The target is guanyl-specific ribonuclease Sa3.

Target sequence: MFWTGLVPSGSELRRALFKLGLATALASGLATVPALAKPPAAVEQAVALARLPAEAQTMHQLILGGGPFPYAKDGSVFGNFERRLPPRPRGQYREYTVTTPGARNRGARRIVCGGLPPTRPETCFYTDDHYASFRRIEP

Starting antibody Fv, numbered sequentially along each chain: VH: QVQLVQSGAEVKKPGSSVKVSCKASGGSIKNSVVIISWVRQAPGQGLEWMGGILLPFGKTNYAQKFQGRVTITADESTSTAYMELSSLRSEDTAVYYCARYDILRKMTVWGQGTTVTVSS VL: DIQMTQSPSSVSTSVGDRVTITCRASQDVIDLLAWYQQKPGKAPKLLIYDASTLQSGVPSRFSGSGSGTDFTLTISTLQPEDFATYYCQQRYKATRTFGGGTKVDIK

Computed backbone of the complex, before any changes:
């Protein structure tokens, strides 16, 4: 609700911002680490659920339905030890795998949801860089 | 609204296999997370869950009784699920249903059933 | 696999009667319990999910209650169209299981 952000969409960001010299905006992935390392940097930017990859949309449905989940680690407690997400009591963040097409392992895509019960989370966040940065999911 | 249409009735000999299809059509099928289950009912008997497949993930689960004899697959390009039961016995004579459970909407839709008769 | 024990196996009753059917799970299934109605020659029809939530279009004379291992389906005022067989199903484990069924017949 209180978060407004510039959400860099991948290819659209690179094309749309060319004439503004945003080639130096290498922050679309990792360049904003100092700002993103501060709580609550991960919630500065929201993304609509419908704009996420199809695999994220299907995992979000499964989270709300309570499983069953395809990966053993799905639904595990996420500790938030690096404080990239807003603080919550221990055990109130859970992580879920978002399938990366063609990957032989779990890949780097995740959804992390906060609140109880897990089937009605208060907020969910998407990462495509293995928890290094997050965007808040707007349903 | 989603509809499920199953393949036609089959008469099989003991020791053979049967493969029943279940095609989904109608409604909003795109991006839905669903379980396609196979449930059978022998004449005069109750419902017996055989197994299911979680789509689009492809993960299968089977009732212990059928483990090793049943194989459930899906072809998402044709919106069709399949159940194959091998090493048929006369006790496998039943109506075989597919059922589609939508995880988010918590709704279940059933196919019309497929009669499989196993006789010498 | 979770065993579901349903009782009674049959009941003879009259239009207007209150009918109560019970279902017991061999282990805790929380509230992940569904009730189905099946008429002869037809596929089952979902009545209740999550123990107590009526499926859209199901008459309010049907109700479900319970949690954990013990569940009840109640038909408050039986109608002629309610003569059928009723099944519970647990949805707690990916390996679903049904109860043995309860046949509700006209007396």

All structures and effects on binding described here were computed rather than measured.

The first variant changed VH Leu104 to Ser in CDR-H3, where the leucine had packed against Leu64 in a helix of the target. With serine swapped in, the binder was predicted to bind about as well as the starting design, which stayed the best design so far. The serine only grazed target Gln61, and the binder shifted. VH Asn31 and VH Val33 lost their backbone hydrogen bonds to Gln61, while VH Leu54 reached target Pro68 and Pro70 and VL Ile30 reached target Pro117. These gains may have offset the losses.

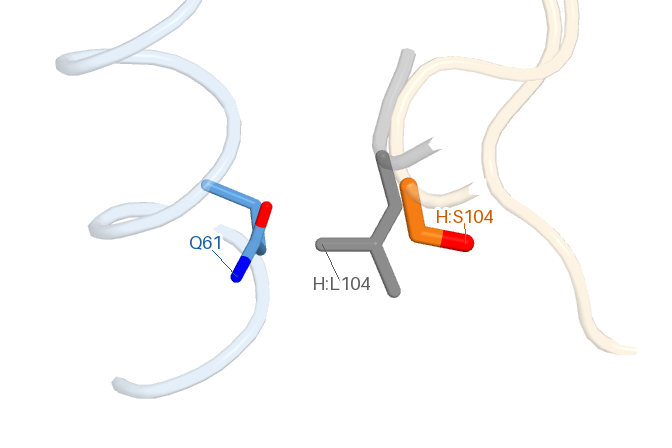
VH Leu104 to Ser beside target Gln61, with the old binder laid onto the new pose, the old side chain in gray, the new one in orange and the target in blue. The close-ups each come from a single predicted structure, whose polar contacts are dashed; the discussion ignores those that don't recur across predictions.

The next variant combined VH Val33 to Leu with VH Phe57 to Leu. In CDR-H1, the valine had packed on target Thr58 and Gln61 and made a backbone hydrogen bond to the latter. In CDR-H2, the phenylalanine had rested on target Met59, Leu62 and Pro70. The pair made the binder bind worse in the prediction and was dropped. In a shifted pose, VH Leu33 added a contact with target Leu62, but both backbone hydrogen bonds to Gln61 were gone, and VH Leu57 merely brushed target Thr58 and Pro70. Losing the broad aromatic face was a plausible cause, although the two changes could not be separated.

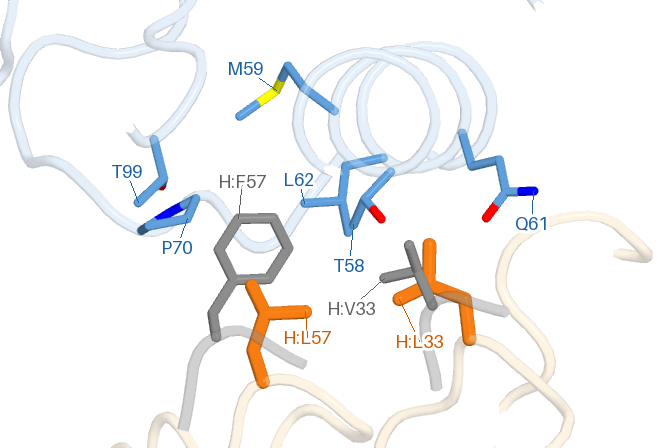
VH Val33 to Leu and VH Phe57 to Leu, with target Thr58, Met59, Gln61, Leu62, Pro70 and Thr99.

VH Leu54 to Phe was then tried with VH Leu104 to Tyr, replacing a CDR-H2 leucine that lay against target Leu62 and the CDR-H3 leucine that lay against target Leu64. This left a far weaker predicted binder, and the starting design was retained. The complex could not be modelled with confidence, so there were no new contacts to interpret. Either ring might have been too bulky for the space a leucine had filled.

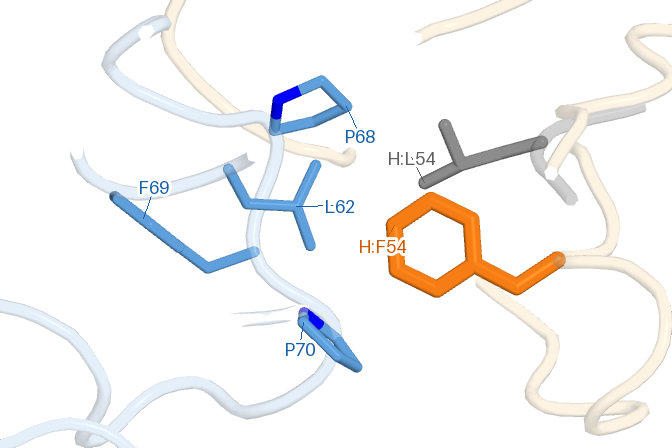
VH Leu54 to Phe, with target Leu62, Pro68, Phe69 and Pro70.

Another variant paired VH Ile35 to Leu in CDR-H1 with VH Pro56 to Val in CDR-H2. The isoleucine had touched Pro68 in a target loop, and the proline had touched Thr58 in the target helix. This mutant was expected to bind more tightly than the starting design and became the best design so far. Both new residues kept the old partners, but the pose moved. VH Leu54 gained target Pro68, while VH Val33 lost its hydrogen bond to target Gln61 and VH Phe57 left target Met59. Moving a side-chain branch point and releasing proline's backbone constraint may have let the loops settle more comfortably, though neither change could be credited alone.

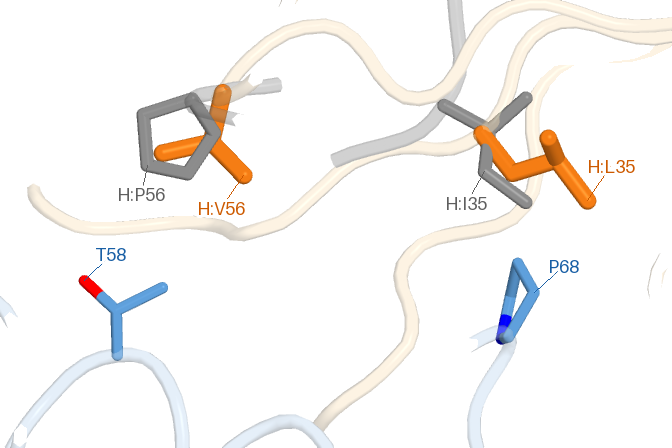
VH Pro56 to Val and VH Ile35 to Leu, with target Thr58 and Pro68.

On this new background, VH Leu54 to Phe was tested by itself. The leucine now touched both target Leu62 and Pro68. The change was expected to weaken the complex greatly and was not kept. Once more, no reliable pose emerged. Phenylalanine here was therefore enough to spoil the prediction without any change at VH position 104, probably because the space between the target's helix and loop could not take a rigid ring.

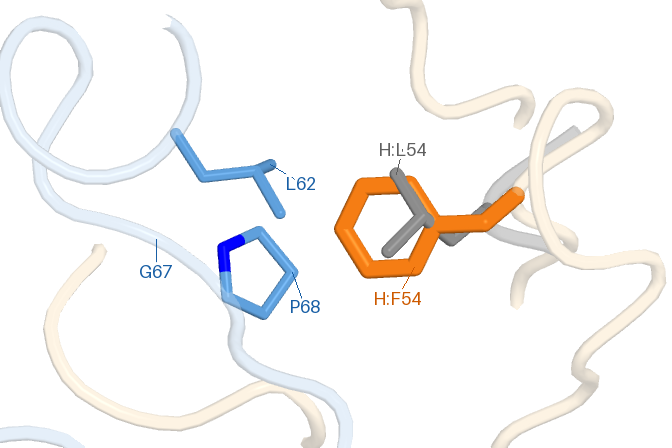
VH Leu54 to Phe, with target Leu62, Gly67 and Pro68.

Next came VH Phe57 to Tyr, at a ring that packed on target Thr58, Leu62 and Pro70. Carrying the tyrosine, the modelled complex appeared more stable, and this variant became the best design so far. The ring kept all three partners and also reached target Thr99, although VH Asn31 lost its backbone hydrogen bond to target Gln61. Tyrosine probably suited the site because it preserved the flat face against leucine and proline while extending a polar tip toward the threonine. No new hydrogen bond was seen.

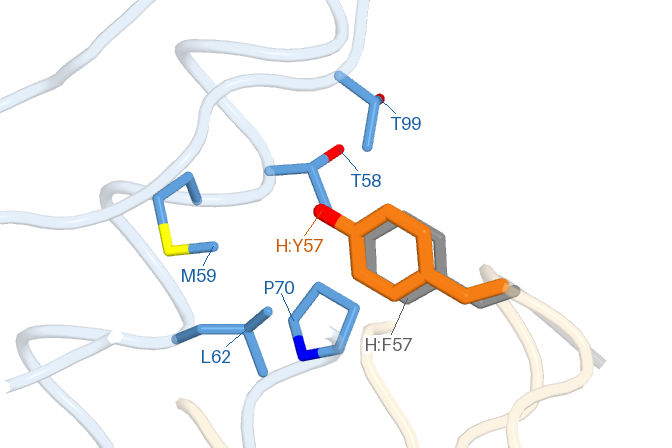
VH Phe57 to Tyr, with target Thr58, Met59, Leu62, Pro70 and Thr99.

The following variant combined VH Tyr57 to Phe with VL Asp31 to Glu. The tyrosine had spanned target Thr58, Leu62, Pro70 and Thr99, whereas the CDR-L1 aspartate had only skimmed target Pro117, Thr119 and Arg120. With both swapped in, the binder ended up weaker in the prediction, so neither was kept. The longer glutamate packed on Pro117 and hydrogen-bonded to Thr119, but the phenylalanine fell short of Thr99. Given the preceding comparison of these two rings, removing the hydroxyl likely cost more than the glutamate could repay.

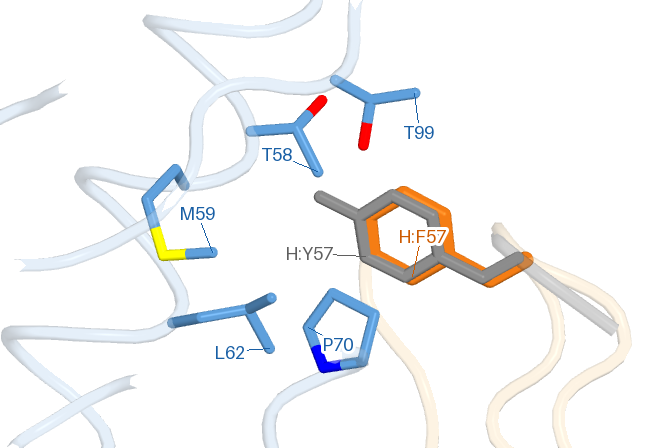
VH Tyr57 to Phe, with target Thr58, Met59, Leu62, Pro70 and Thr99.

VH Leu54 to Trp was then combined with VL Ile30 to Gln. The leucine had sat against target Leu62 and Pro68, and the CDR-L1 isoleucine against target Pro118. Together the changes made predicted binding far worse and were discarded. No trustworthy pose was obtained. Tryptophan is even larger than phenylalanine, so crowding at VH position 54 was again the likely explanation, leaving the glutamine's own effect unknown.

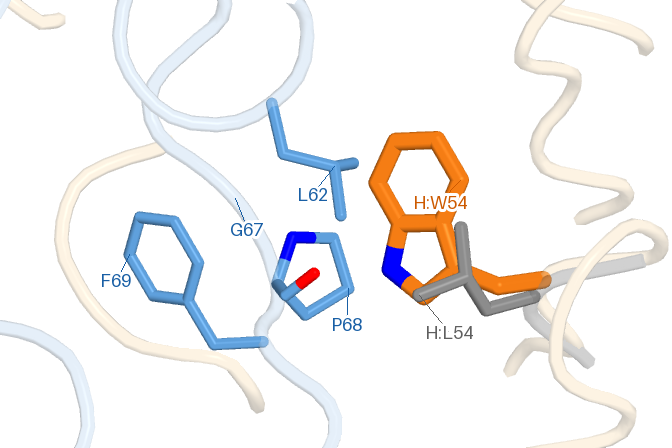
VH Leu54 to Trp, with target Leu62, Gly67, Pro68 and Phe69.

Two neighbors in CDR-H2 were changed next, VH Val56 to Phe and VH Tyr57 to His. The valine had touched target Thr58, and the tyrosine had covered Thr58, Leu62, Pro70 and Thr99. The pair left the binder with weaker predicted affinity and was set aside. VH Phe56 packed on target Thr58 and Leu62, and VH Leu54 gained target Pro70, but the histidine held on to Pro70 alone. Its smaller, more polar ring may have been a poor substitute on this largely nonpolar patch, though the phenylalanine could also have contributed.

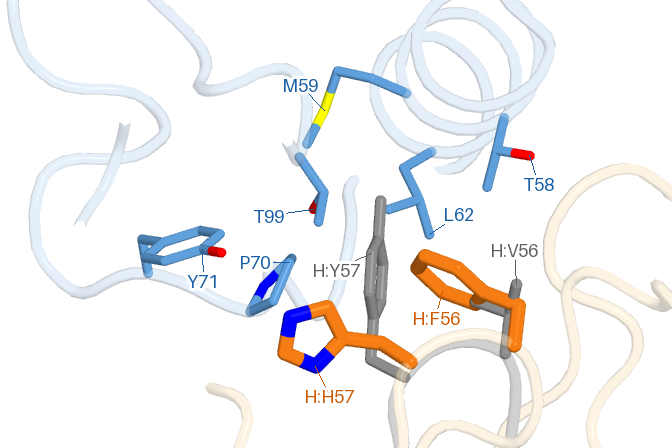
VH Tyr57 to His and VH Val56 to Phe, with target Thr58, Met59, Leu62, Pro70, Tyr71 and Thr99.

VH Val34 to Ile altered a CDR-H1 residue that had no consistent contact with the target. The mutant was expected to bind much as the best design so far did, and was not adopted. The isoleucine also stayed clear of the target, which probably explained why an extra carbon mattered little. Elsewhere, VH Tyr57 lost target Thr58 and VH Leu104 lost target Leu64, without evident cost.

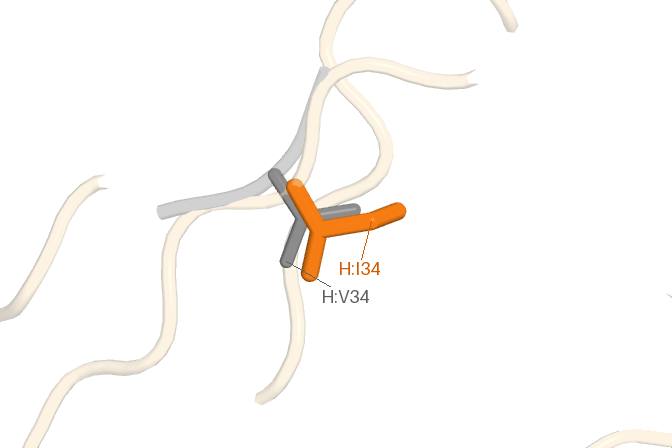
VH Val34 to Ile, with no target residue close enough to be drawn.

VL Asp31 to Leu replaced the aspartate lying loosely beside target Pro117, Thr119 and Arg120. The change was expected to leave the strength of the complex about the same, and the aspartate stayed. The leucine did pack on Pro117, a natural partner for a nonpolar side chain, but this peripheral contact apparently added little by itself.

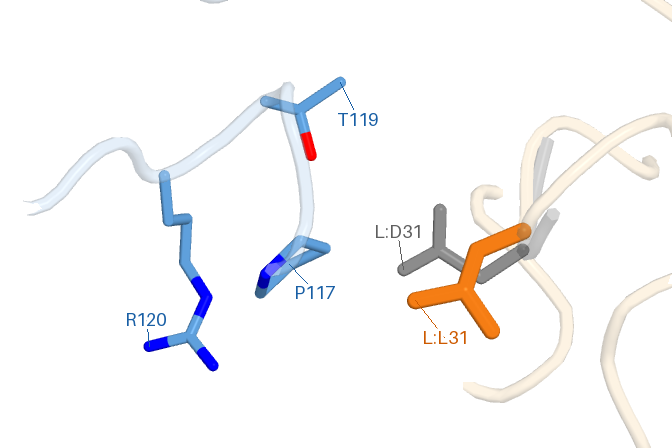
VL Asp31 to Leu, with target Pro117, Thr119 and Arg120.

VH Tyr57 to Leu was then tested alone, at the ring that bridged target Thr58, Leu62, Pro70 and Thr99. Carrying leucine, the modelled complex appeared far less stable, and the tyrosine was retained. Only the contact with Pro70 survived. Hydrophobicity alone thus seemed insufficient here, and the position probably needed the length and flat surface of a large aromatic residue to touch the helix and loops at once.

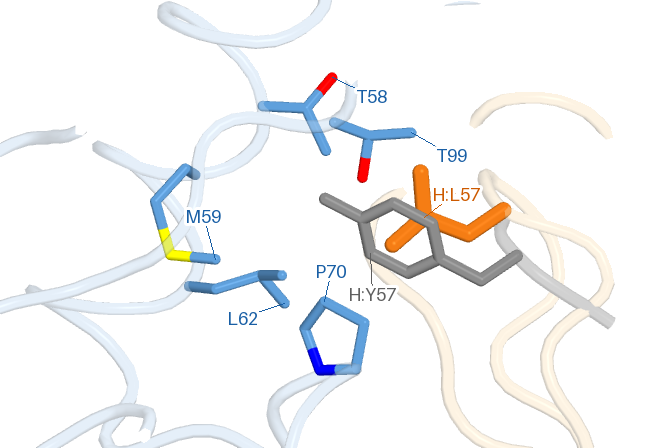
VH Tyr57 to Leu, with target Thr58, Met59, Leu62, Pro70 and Thr99.

The next change was VH Val56 to Thr, at the residue packed against target Thr58. With threonine swapped in, predicted binding ended up about level with the best design so far, which kept its valine. Threonine has nearly the same branched shape and made the same contact, suggesting that some polarity was tolerated. VH Tyr57 lost target Thr99 in this variant, so that contact was unlikely to be the whole of tyrosine's advantage.

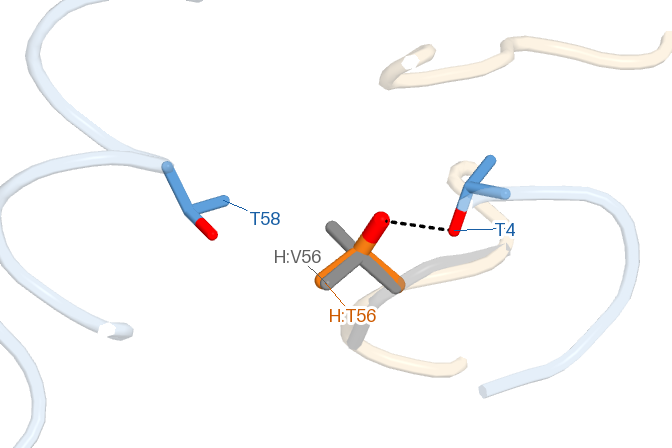
VH Val56 to Thr, with target Thr4 and Thr58 and the old binder laid onto the new pose.

In CDR-L3, VL Arg96 to Val replaced a long, charged side chain that made only glancing contact with target Gly67 and Pro68. The change made the binder bind worse in the prediction and was dropped. The valine had no lasting contact with the target, while VL Tyr92 gained a hydrogen bond to target Arg94. The contacts did not readily explain the loss; the arginine may have helped support the surrounding binder loops.

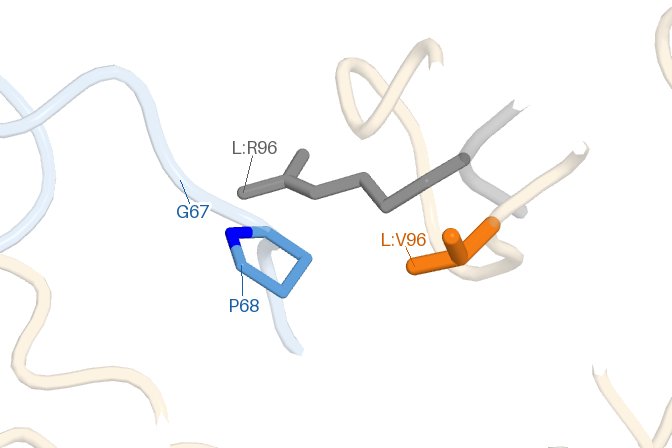
VL Arg96 to Val, with target Gly67 and Pro68.

VH Leu35 to Ile was then paired with VH Leu54 to Val. Both leucines had packed on target Pro68, and VH Leu54 also on target Leu62. The changes left a weaker predicted binder and were not carried forward. The valine kept both partners, but the isoleucine lost Pro68 and only grazed target Gly67. The pose shifted, restoring both backbone hydrogen bonds to target Gln61 while costing contacts with target Leu64, Thr99 and Pro118. Poorer packing may have outweighed those bonds, though the blame could not be assigned to one change.

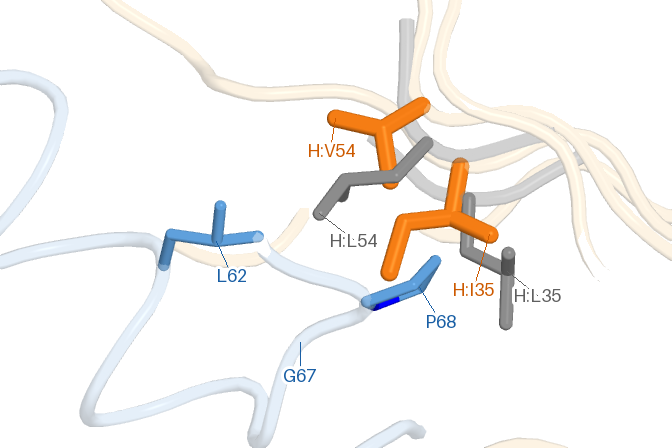
VH Leu54 to Val and VH Leu35 to Ile, with target Leu62, Gly67 and Pro68 and the old binder laid onto the new pose.

Another variant joined VL Asp31 to Tyr with VL Ala94 to Leu. The aspartate had lightly touched target Pro117, Thr119 and Arg120, and the CDR-L3 alanine had just reached target Pro68. This mutant was expected to bind far less tightly than the best design so far and was discarded. Yet the tyrosine packed on Pro117 and Thr119 and hydrogen-bonded to the latter, and both VL Leu94 and VH Ile103 packed on Pro68. These added contacts did not account for the outcome, although either larger side chain might have introduced strain.

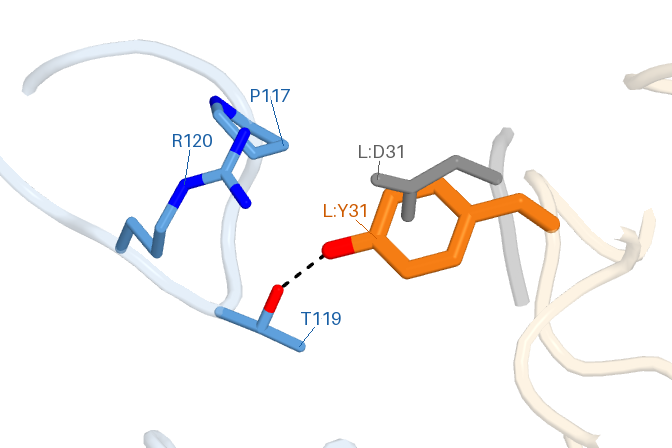
VL Asp31 to Tyr, with target Pro117, Thr119 and Arg120.

VL Ile30 to Glu was then combined with VL Asp31 to Leu. The isoleucine had packed on target Pro118, next to the aspartate's loose contacts with target Pro117, Thr119 and Arg120. The pair was expected to strengthen the complex, and this variant became the best design so far. The glutamate formed a salt bridge with Arg94 on a target strand, and the leucine packed on Pro117. Because the leucine alone had made little difference, the gain probably came from the charge pairing, whether independently or with help from its new neighbor.

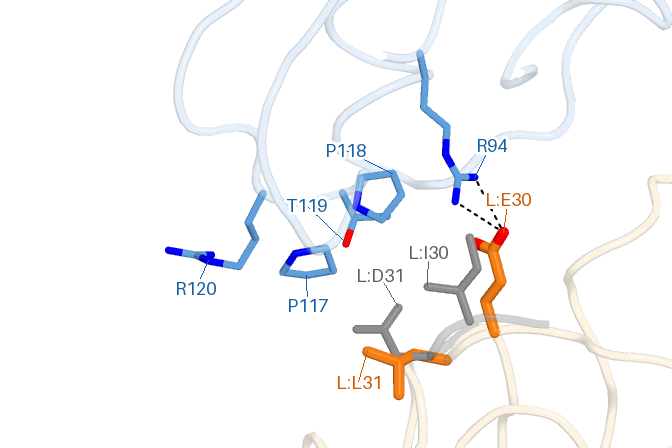
VL Ile30 to Glu and VL Asp31 to Leu, with target Arg94, Pro117, Pro118, Thr119 and Arg120.

That variant was the best overall, with a confidently modelled interface and far stronger predicted binding than the starting design. It carried VH Ile35 to Leu, VH Pro56 to Val, VH Phe57 to Tyr, VL Ile30 to Glu and VL Asp31 to Leu.

Final sequence: VH: QVQLVQSGAEVKKPGSSVKVSCKASGGSIKNSVVLISWVRQAPGQGLEWMGGILLVYGKTNYAQKFQGRVTITADESTSTAYMELSSLRSEDTAVYYCARYDILRKMTVWGQGTTVTVSS VL: DIQMTQSPSSVSTSVGDRVTITCRASQDVELLLAWYQQKPGKAPKLLIYDASTLQSGVPSRFSGSGSGTDFTLTISTLQPEDFATYYCQQRYKATRTFGGGTKVDIK

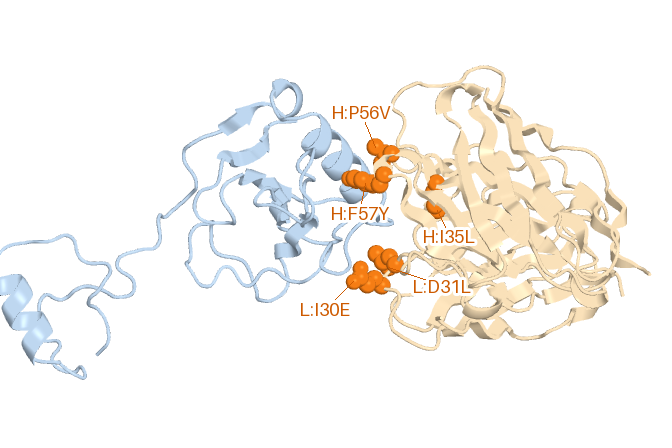
The whole final complex, with the target in pale blue, the binder in pale orange and the side chains that differ from the start as orange spheres.

For this target, the predictions favored close, largely nonpolar packing on the helix from Thr58 to Gly65 and the adjoining loop bearing Pro68 and Pro70. The clearest preferences were for tyrosine at VH position 57, spanning helix and loop, and leucine at VH position 54, against target Leu62 and Pro68. Leucine at VH position 35 and a small branched residue at VH position 56 accompanied them. Around this core, VH Val33, Ile103, Leu104 and Lys106 lined the helix, with the lysine hydrogen-bonding to the backbone of target Leu64, while VH Lys59 covered target Pro70 and VL Leu32 covered target Gly66. At the edge, the favored arrangement was glutamate at VL position 30 facing target Arg94, with leucine beside it on target Pro117.

The predictions argued against aromatic rings at VH position 54, smaller residues at VH position 57, replacing VL Arg96 with valine, and enlarging VL positions 31 and 94 together. They did not reward added contacts as such, and the backbone hydrogen bonds to target Gln61 appeared dispensable. What they favored was side chains sized to the nonpolar patch, with a complementary charge at its rim.